Researcher: The starting design is an 81-residue minibinder against eukaryotic translation initiation factor 4E, or possibly one domain of it.

Starting design: MDDDDDEIEAYLRVLRNVSNNSSSLSEVAAKMARLALIDLKRIRKATDDKKIILAAMLLFARALDKSKKSWDKFERILDDD

Target: MRNNIIMGYEIDNQWKLWYHSIKDNNWTKSSYNELYTVQNLFDYYFITNHFKQNHYQNGMFFLMKENVFPNWEDPRNREGGCLSFKVRSCNILNEWNELLLRCITNNILNHGNESINGISISPKKEFNIVKIWFANNKPNDHKGNYNGFGNDFQLSNSIYKKHDI

Co-folded model of the target and the binder:
Amino acid sequence: MRNNIIMGYEIDNQWKLWYHSIKDNNWTKSSYNELYTVQNLFDYYFITNHFKQNHYQNGMFFLMKENVFPNWEDPRNREGGCLSFKVRSCNILNEWNELLLRCITNNILNHGNESINGISISPKKEFNIVKIWFANNKPNDHKGNYNGFGNDFQLSNSIYKKHDI
Amino acid sequence: MDDDDDEIEAYLRVLRNVSNNSSSLSEVAAKMARLALIDLKRIRKATDDKKIILAAMLLFARALDKSKKSWDKFERILDDD
Repeated sequence: MRNNIIMGYEIDNQWKLWYHSIKDNNWTKSSYNELYTVQNLFDYYFITNHFKQNHYQNGMFFLMKENVFPNWEDPRNREGGCLSFKVRSCNILNEWNELLLRCITNNILNHGNESINGISISPKKEFNIVKIWFANNKPNDHKGNYNGFGNDFQLSNSIYKKHDI
Repeated sequence: MDDDDDEIEAYLRVLRNVSNNSSSLSEVAAKMARLALIDLKRIRKATDDKKIILAAMLLFARALDKSKKSWDKFERILDDD
């Protein structure tokens, strides 16, 4: 975190925040709503100051690289997989906001952050499923470089799944 | 340049005005404005290059405008559900 503050308030990539209603049974491109573009730390402050725990408990959010659509069918996602976590309700906001920051500052992994296409959060009845989306299917490398944090974002609390047709 | 200083102070006045709005969007914008003022103060201590200071102010102004448009869109989506 401190190194990215030294690089100023701009970040290396442009990220898009997408929303999908849990009440919308369509899963076409038109059912995903592009909400915001994140390119600097002031954009990150918008997310952390507007979106609250109840929003994440009642809707699906995706932060993806500018040119990656938030579904597995996107060619840039098709050959990859996800590292998935269950995140308990009591810390959804704090731990998701930390993951967001690590994503946009290339600090989720020690090495290989360029293989991360995005992150997502989806509600379940009593918890959220959070995913880290990878462009390639190299789970041993991804796990070996992963820096765990918080209560729920520890590697021991994760499952890796290749995208299946 | 004194013109650059005047522009910085004019921008700071705008941030204070936004921070005083009582609506819920204005409350979130006020928090963002306070964070931006803290960050701009740090930048002004670290450099005398006013182009860098004004570039940071431009980044925040864009974020503030985008945030209002994004939040209005999100609220409409929630209302349509």

How does the binder sit?

Modeller: It has no dependable placement on the target. Every structure and binding effect here comes from computation rather than measurement. Each mutant is compared with the baseline, the best design so far, and all substitutions are in the binder.

Researcher: What does A63→S + S70→N do?

Modeller: It underperforms in silico. Both substitutions add a little size and polarity to helix 3, but with neither design reliably placed, there are no contacts to explain the loss.

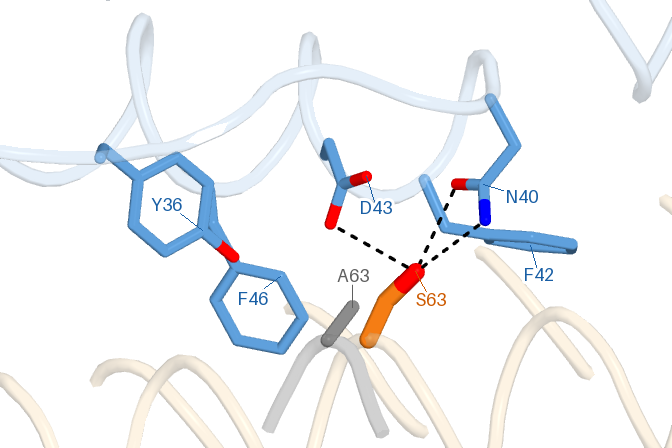
A63→S near target Y36, F42 and F46, with the old side chain gray, the new one orange and target residues blue. Here and below, any dashes link polar atoms that lie close in one sampled model; the text goes by what most predictions agree on, which may be fewer bonds.

Researcher: And L59→V?

Modeller: That is predicted to diminish binding. The placement stays uncertain. Valine is shorter than leucine and less comfortable in a helix, so it may cost helix 3 some reach or stability.

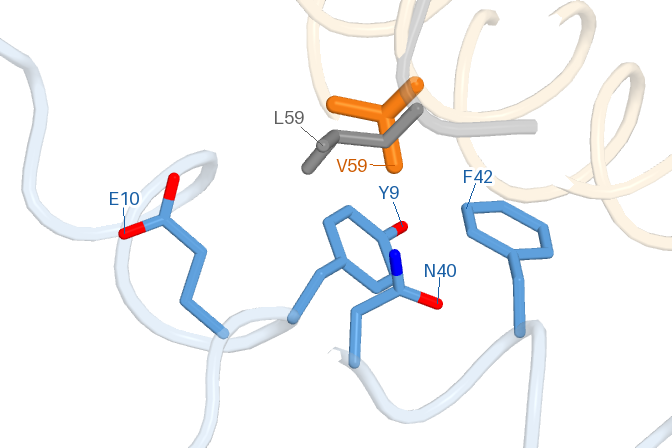
L59→V beside target Y9, N40 and F42.

Researcher: What about F60→M + F74→L?

Modeller: This mutant is expected to be a weaker binder. Helix 3 trades two aromatic rings for other hydrophobic side chains. No clear binding mode emerges, and the two effects cannot be separated.

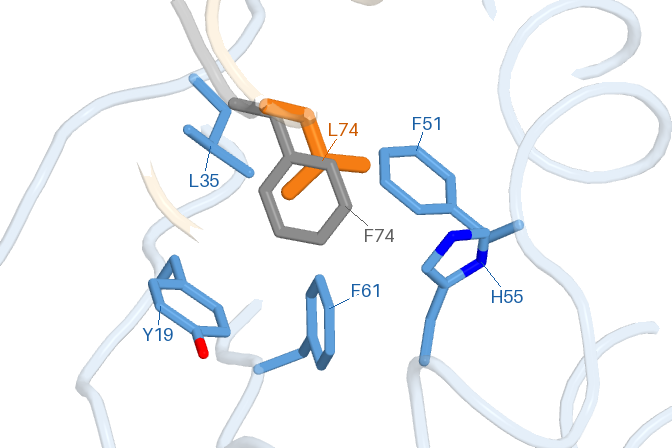
F74→L among target Y19, L35 and F51.

Researcher: How does D39→M + I43→V fare?

Modeller: Predicted binding is essentially unchanged, so neither is kept. The binder does take a definite position, with M39 on helix 2 against target Y9, F42 and Y45, and V43 against target I5. Plausible hydrophobic contacts alone do not guarantee a gain.

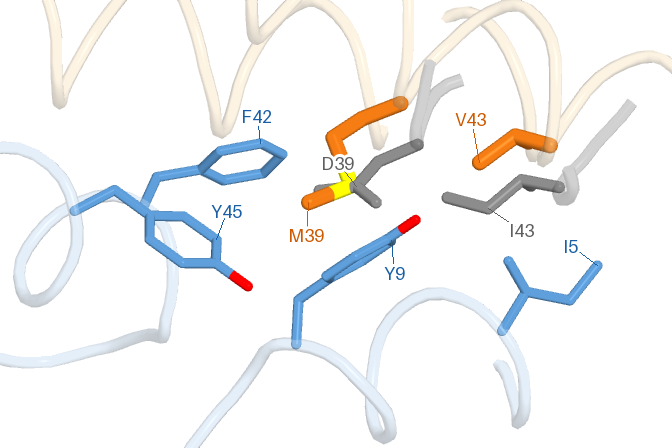
D39→M + I43→V with target I5, Y9, F42 and Y45.

Researcher: And A63→M + S67→R?

Modeller: The pair is predicted to destabilize the complex. Two small residues on helix 3 become long ones, one positively charged. Without a trustworthy placement, the cause stays open.

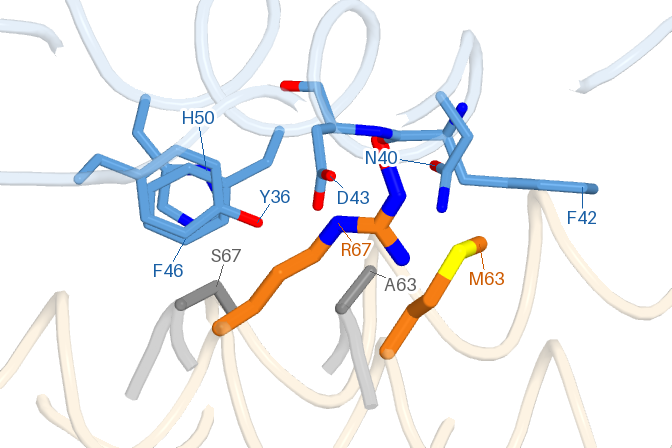
A63→M + S67→R near target Y36, F42, F46 and H50.

Researcher: What happens with A63→V + F74→H?

Modeller: It underperforms in silico, and its position is unresolved. Valine favors helices less than alanine, and histidine is more polar than phenylalanine, so either could contribute.

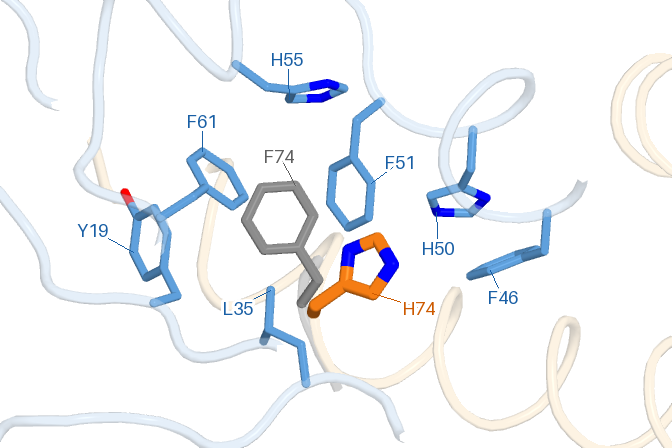
F74→H with target L35, F46, H50 and F51.

Researcher: What about K73→D?

Modeller: A weaker binder is expected. The substitution turns a positive charge on helix 3 negative and introduces a poor helix former. Either could matter, though there are no reliable contacts to judge from.

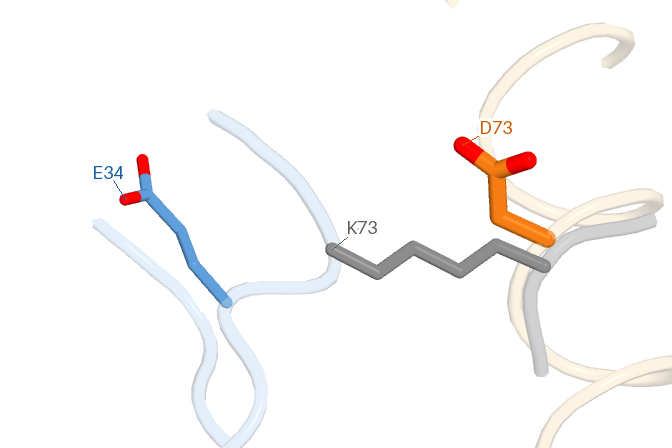
K73→D beside target E34.

Researcher: And S70→W + W71→Y?

Modeller: Together they are predicted to diminish binding. Helix 3 gains a bulky ring at one position and takes a smaller ring at the next. The binder finds no settled orientation, leaving the result unexplained.

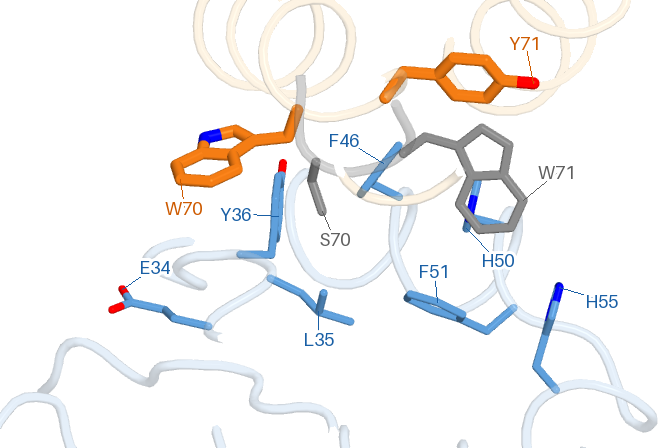
S70→W + W71→Y near target L35, Y36, H50 and F51.

Researcher: What does F60→W do?

Modeller: It performs about level with the baseline in silico and is not carried forward. The binder adopts a defined position with W60 on helix 3 touching target F42, but the larger ring brings no clear advantage.

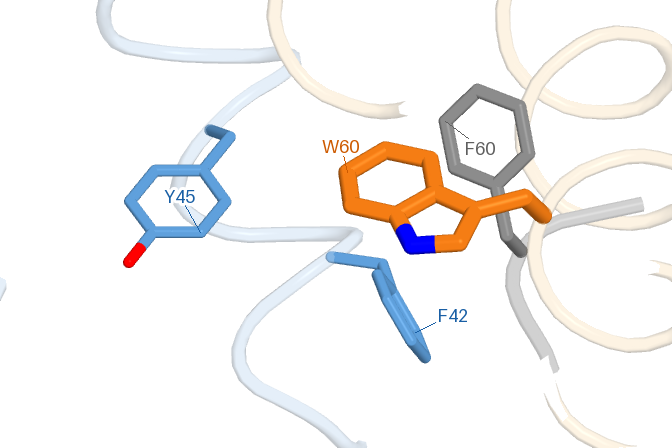
F60→W with target F42 and Y45.

Researcher: How about F74→K + I77→L?

Modeller: That is predicted to destabilize the complex, with no credible placement. Exchanging a ring for a charge is the more drastic of these helix 3 substitutions, but its effect is not isolated.

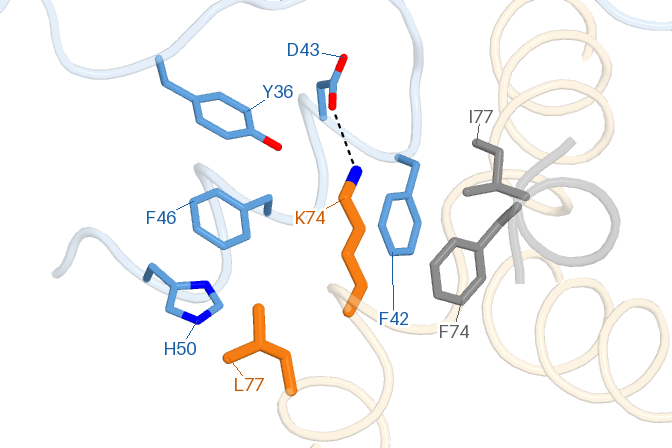
F74→K + I77→L near target Y36, F46 and H50, with the old binder laid onto the new pose.

Researcher: And I52→E + S67→W?

Modeller: The modelled interface improves, and this mutant replaces the starting design as the baseline. The previously unplaced binder now has a defined seat. On helix 3, E52 rests against target N3, while W67 lies among target Y36, F46, I47, H50 and F51 and hydrogen-bonds to H50. Covering that largely aromatic patch plausibly helps, though the gain belongs to the pair.

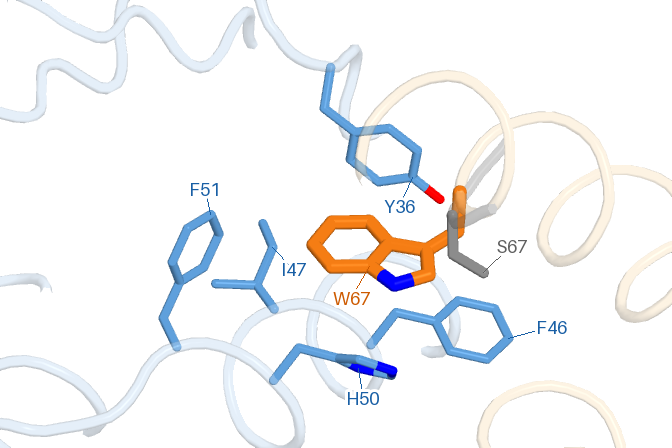
S67→W among target Y36, F46, I47, H50 and F51.

Researcher: What does A63→Q + L64→I do from there?

Modeller: It is expected to be a far weaker binder. In the baseline, both binder residues touch target F46, and the A63 backbone hydrogen-bonds to target Y36. The mutant loses its defined placement altogether. Glutamine may crowd a close approach, or isoleucine's branching may disturb the fit.

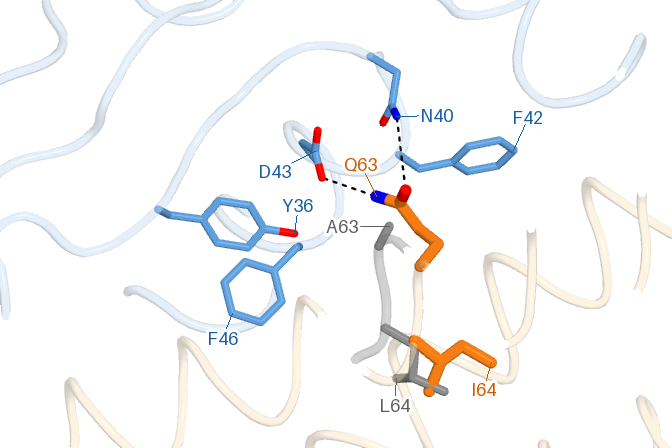
A63→Q + L64→I near target Y36, F42 and F46.

Researcher: What about L59→F + D81→Q?

Modeller: This is predicted to boost binding greatly, and both substitutions join the baseline. Where leucine touches target N40 and F42, F59 also reaches I6 and Y9. At the binder's tail, Q81 exchanges aspartate's hydrogen bond to target S21 for one to Y19, and meets N58.

Helix 2 gains contacts too, binder V28 with target F46 and binder M32 and L35 with target F42. Binder A63 loses its links to target Y36 and F46, and W67 its hydrogen bond to target H50. Broader hydrophobic packing may outweigh those losses, but neither substitution can take sole credit.

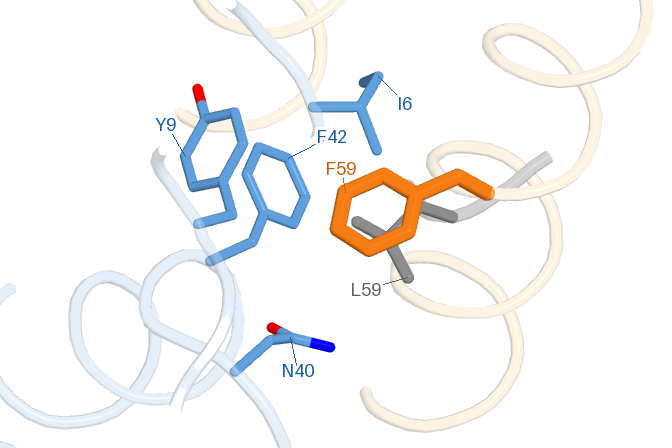
L59→F with target I6, Y9, N40 and F42.

Researcher: And S70→E?

Modeller: The modelled interface deteriorates sharply. Serine and glutamate both lie against target Y36. Elsewhere, binder L78 loses target F51, while binder L64 gains F42. Those modest changes hardly explain so large a drop, though a longer, charged side chain may be costly to shield from water beside the tyrosine.

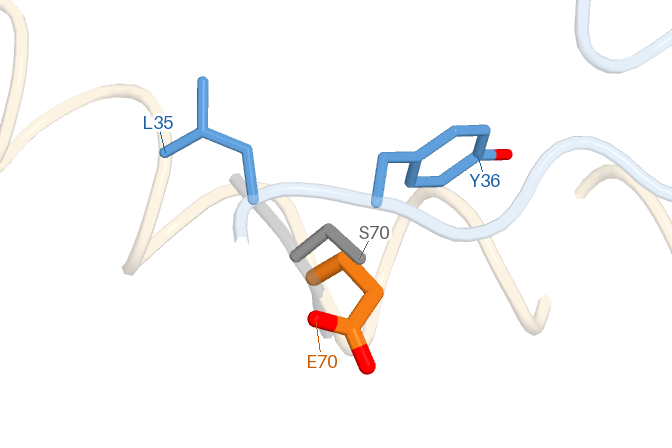
S70→E beside target L35 and Y36.

Researcher: How does V28→S + L78→Y fare?

Modeller: It underperforms in silico. V28 on helix 2 touches target F46, N49 and H50, whereas serine packs only against H50 and hydrogen-bonds to the N49 backbone. L78 in the tail sits against target Y19, F51 and F61, whereas tyrosine moves to H55 and N58 and hydrogen-bonds to the N54 backbone.

Nearby contacts rearrange as well: binder F74, for example, leaves target Y36 and H50 for Y19. The new hydrogen bonds apparently do not repay the lost hydrophobic packing.

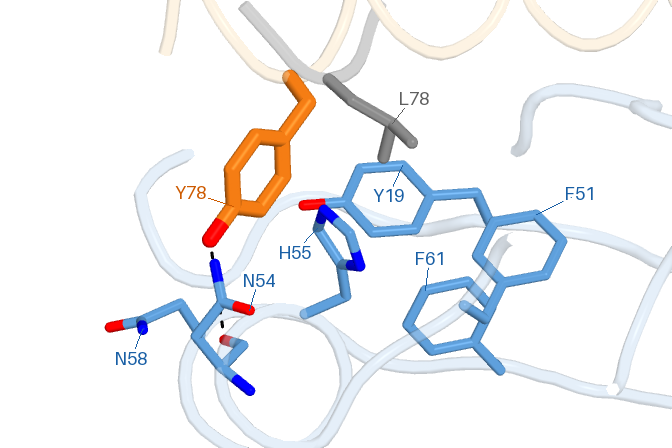
L78→Y with target Y19, F51, N54, H55, N58 and F61.

Researcher: What about M32→F + R42→K?

Modeller: That pair on helix 2 is predicted to destabilize the complex severely. Binder M32 spans target F42, Y45 and F46, and phenylalanine loses Y45. Lysine, like arginine, touches target I5. Binder F59 and F60 both lose target Y9. A rigid ring may fit less well than flexible methionine, although the lysine could also contribute.

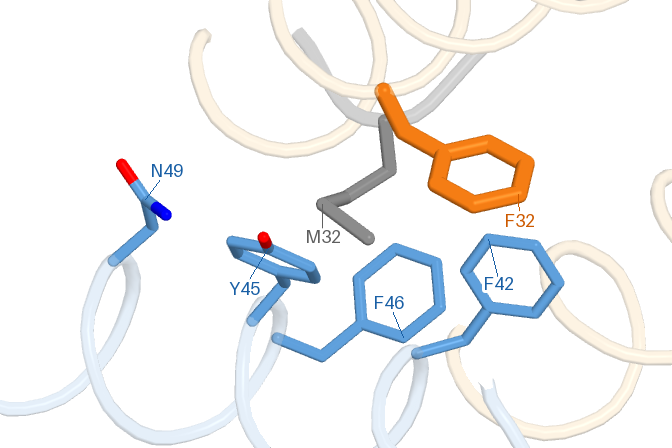
M32→F near target F42, Y45, F46 and N49.

Researcher: What does W67→F do?

Modeller: It is predicted to diminish binding. Phenylalanine keeps tryptophan's contacts with target Y36, F46 and H50 and adds I47, but the binder shifts. Binder V28 loses target F46, binder L35 loses target F42, and binder A56 slides from target I6 to I5. Gains elsewhere, including binder F60 against target F46, seem not to compensate.

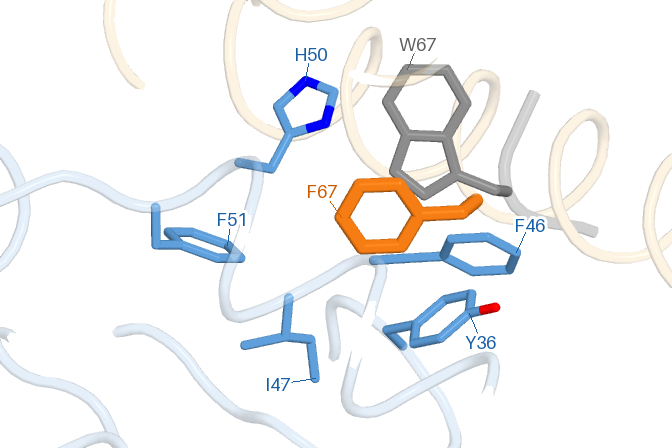
W67→F among target Y36, F46, I47 and H50.

Researcher: And W67→Q?

Modeller: This mutant is expected to be a stronger binder and becomes the baseline. Glutamine keeps target F46 but gives up Y36 and H50. Binder F74 now reaches target F46, and binder L64 moves from target F46 to F42. Since glutamine beats both rings, a slimmer, flexible side chain may let its neighbors settle better, though the contacts do not establish that.

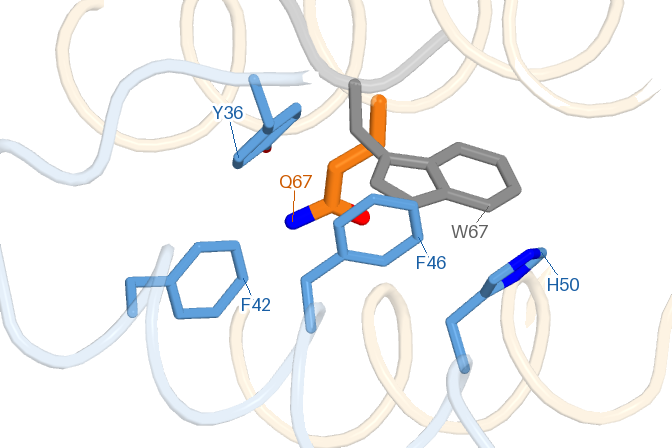
W67→Q with target Y36, F42, F46 and H50.

Researcher: Which design is best overall?

Modeller: The one carrying I52→E + L59→F + S67→Q + D81→Q. It is predicted to bind far better than the start, with a confidently modelled interface.

Final design: MDDDDDEIEAYLRVLRNVSNNSSSLSEVAAKMARLALIDLKRIRKATDDKKEILAAMLFFARALDKQKKSWDKFERILDDQ

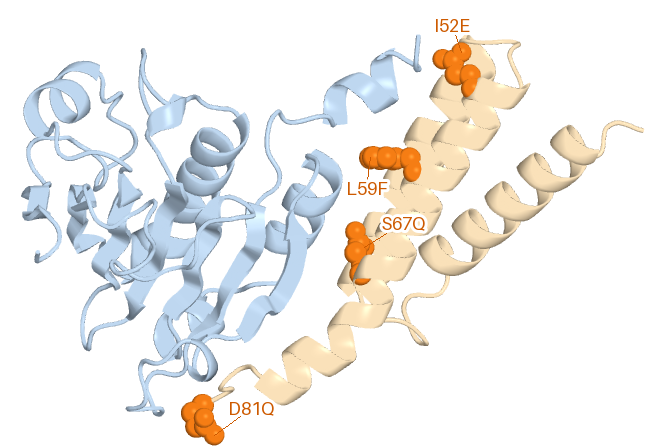
The whole final complex, with the target pale blue, the binder pale orange and side chains that differ from the start as orange spheres.

Researcher: So what does this target want from a binder?

Modeller: The predictions favor two helices and a tail covering a long hydrophobic surface. Binder F59 and F60 cover target I6, Y9 and F42. Phenylalanine at 59 is part of a large gain, valine there does worse than leucine, and tryptophan at 60 adds nothing to the starting design. On helix 2, the nonaromatic hydrophobic residues V28, M32 and L35 together cover target F42, Y45 and F46. Farther along, binder F74, I77 and L78 supply a ring and branched side chains for the patch around target Y19, L35 and F51.

Polar residues border this core. Binder E52 hydrogen-bonds to target N3, K31 to target N49, D39 to target Y9, K73 to the target's E34 backbone, and D79 to target Y19 and S21. Binder K66 forms a salt bridge with target D43. Binder Q81 has no contact in the final model, so its contribution is uncertain. Along helix 3, the predictions favor small residues at 63 and 70, and glutamine over either ring at 67 once the surrounding interface is in place.

The clearest things to avoid in the binder are glutamate at 70, aspartate at 73, valine at 59 and phenylalanine at 67. Enlarging A63, replacing F74, putting a ring at 32 and making 28 and 78 more polar also accompany weaker predicted binding, but each comes with a second substitution, so those cautions are less certain.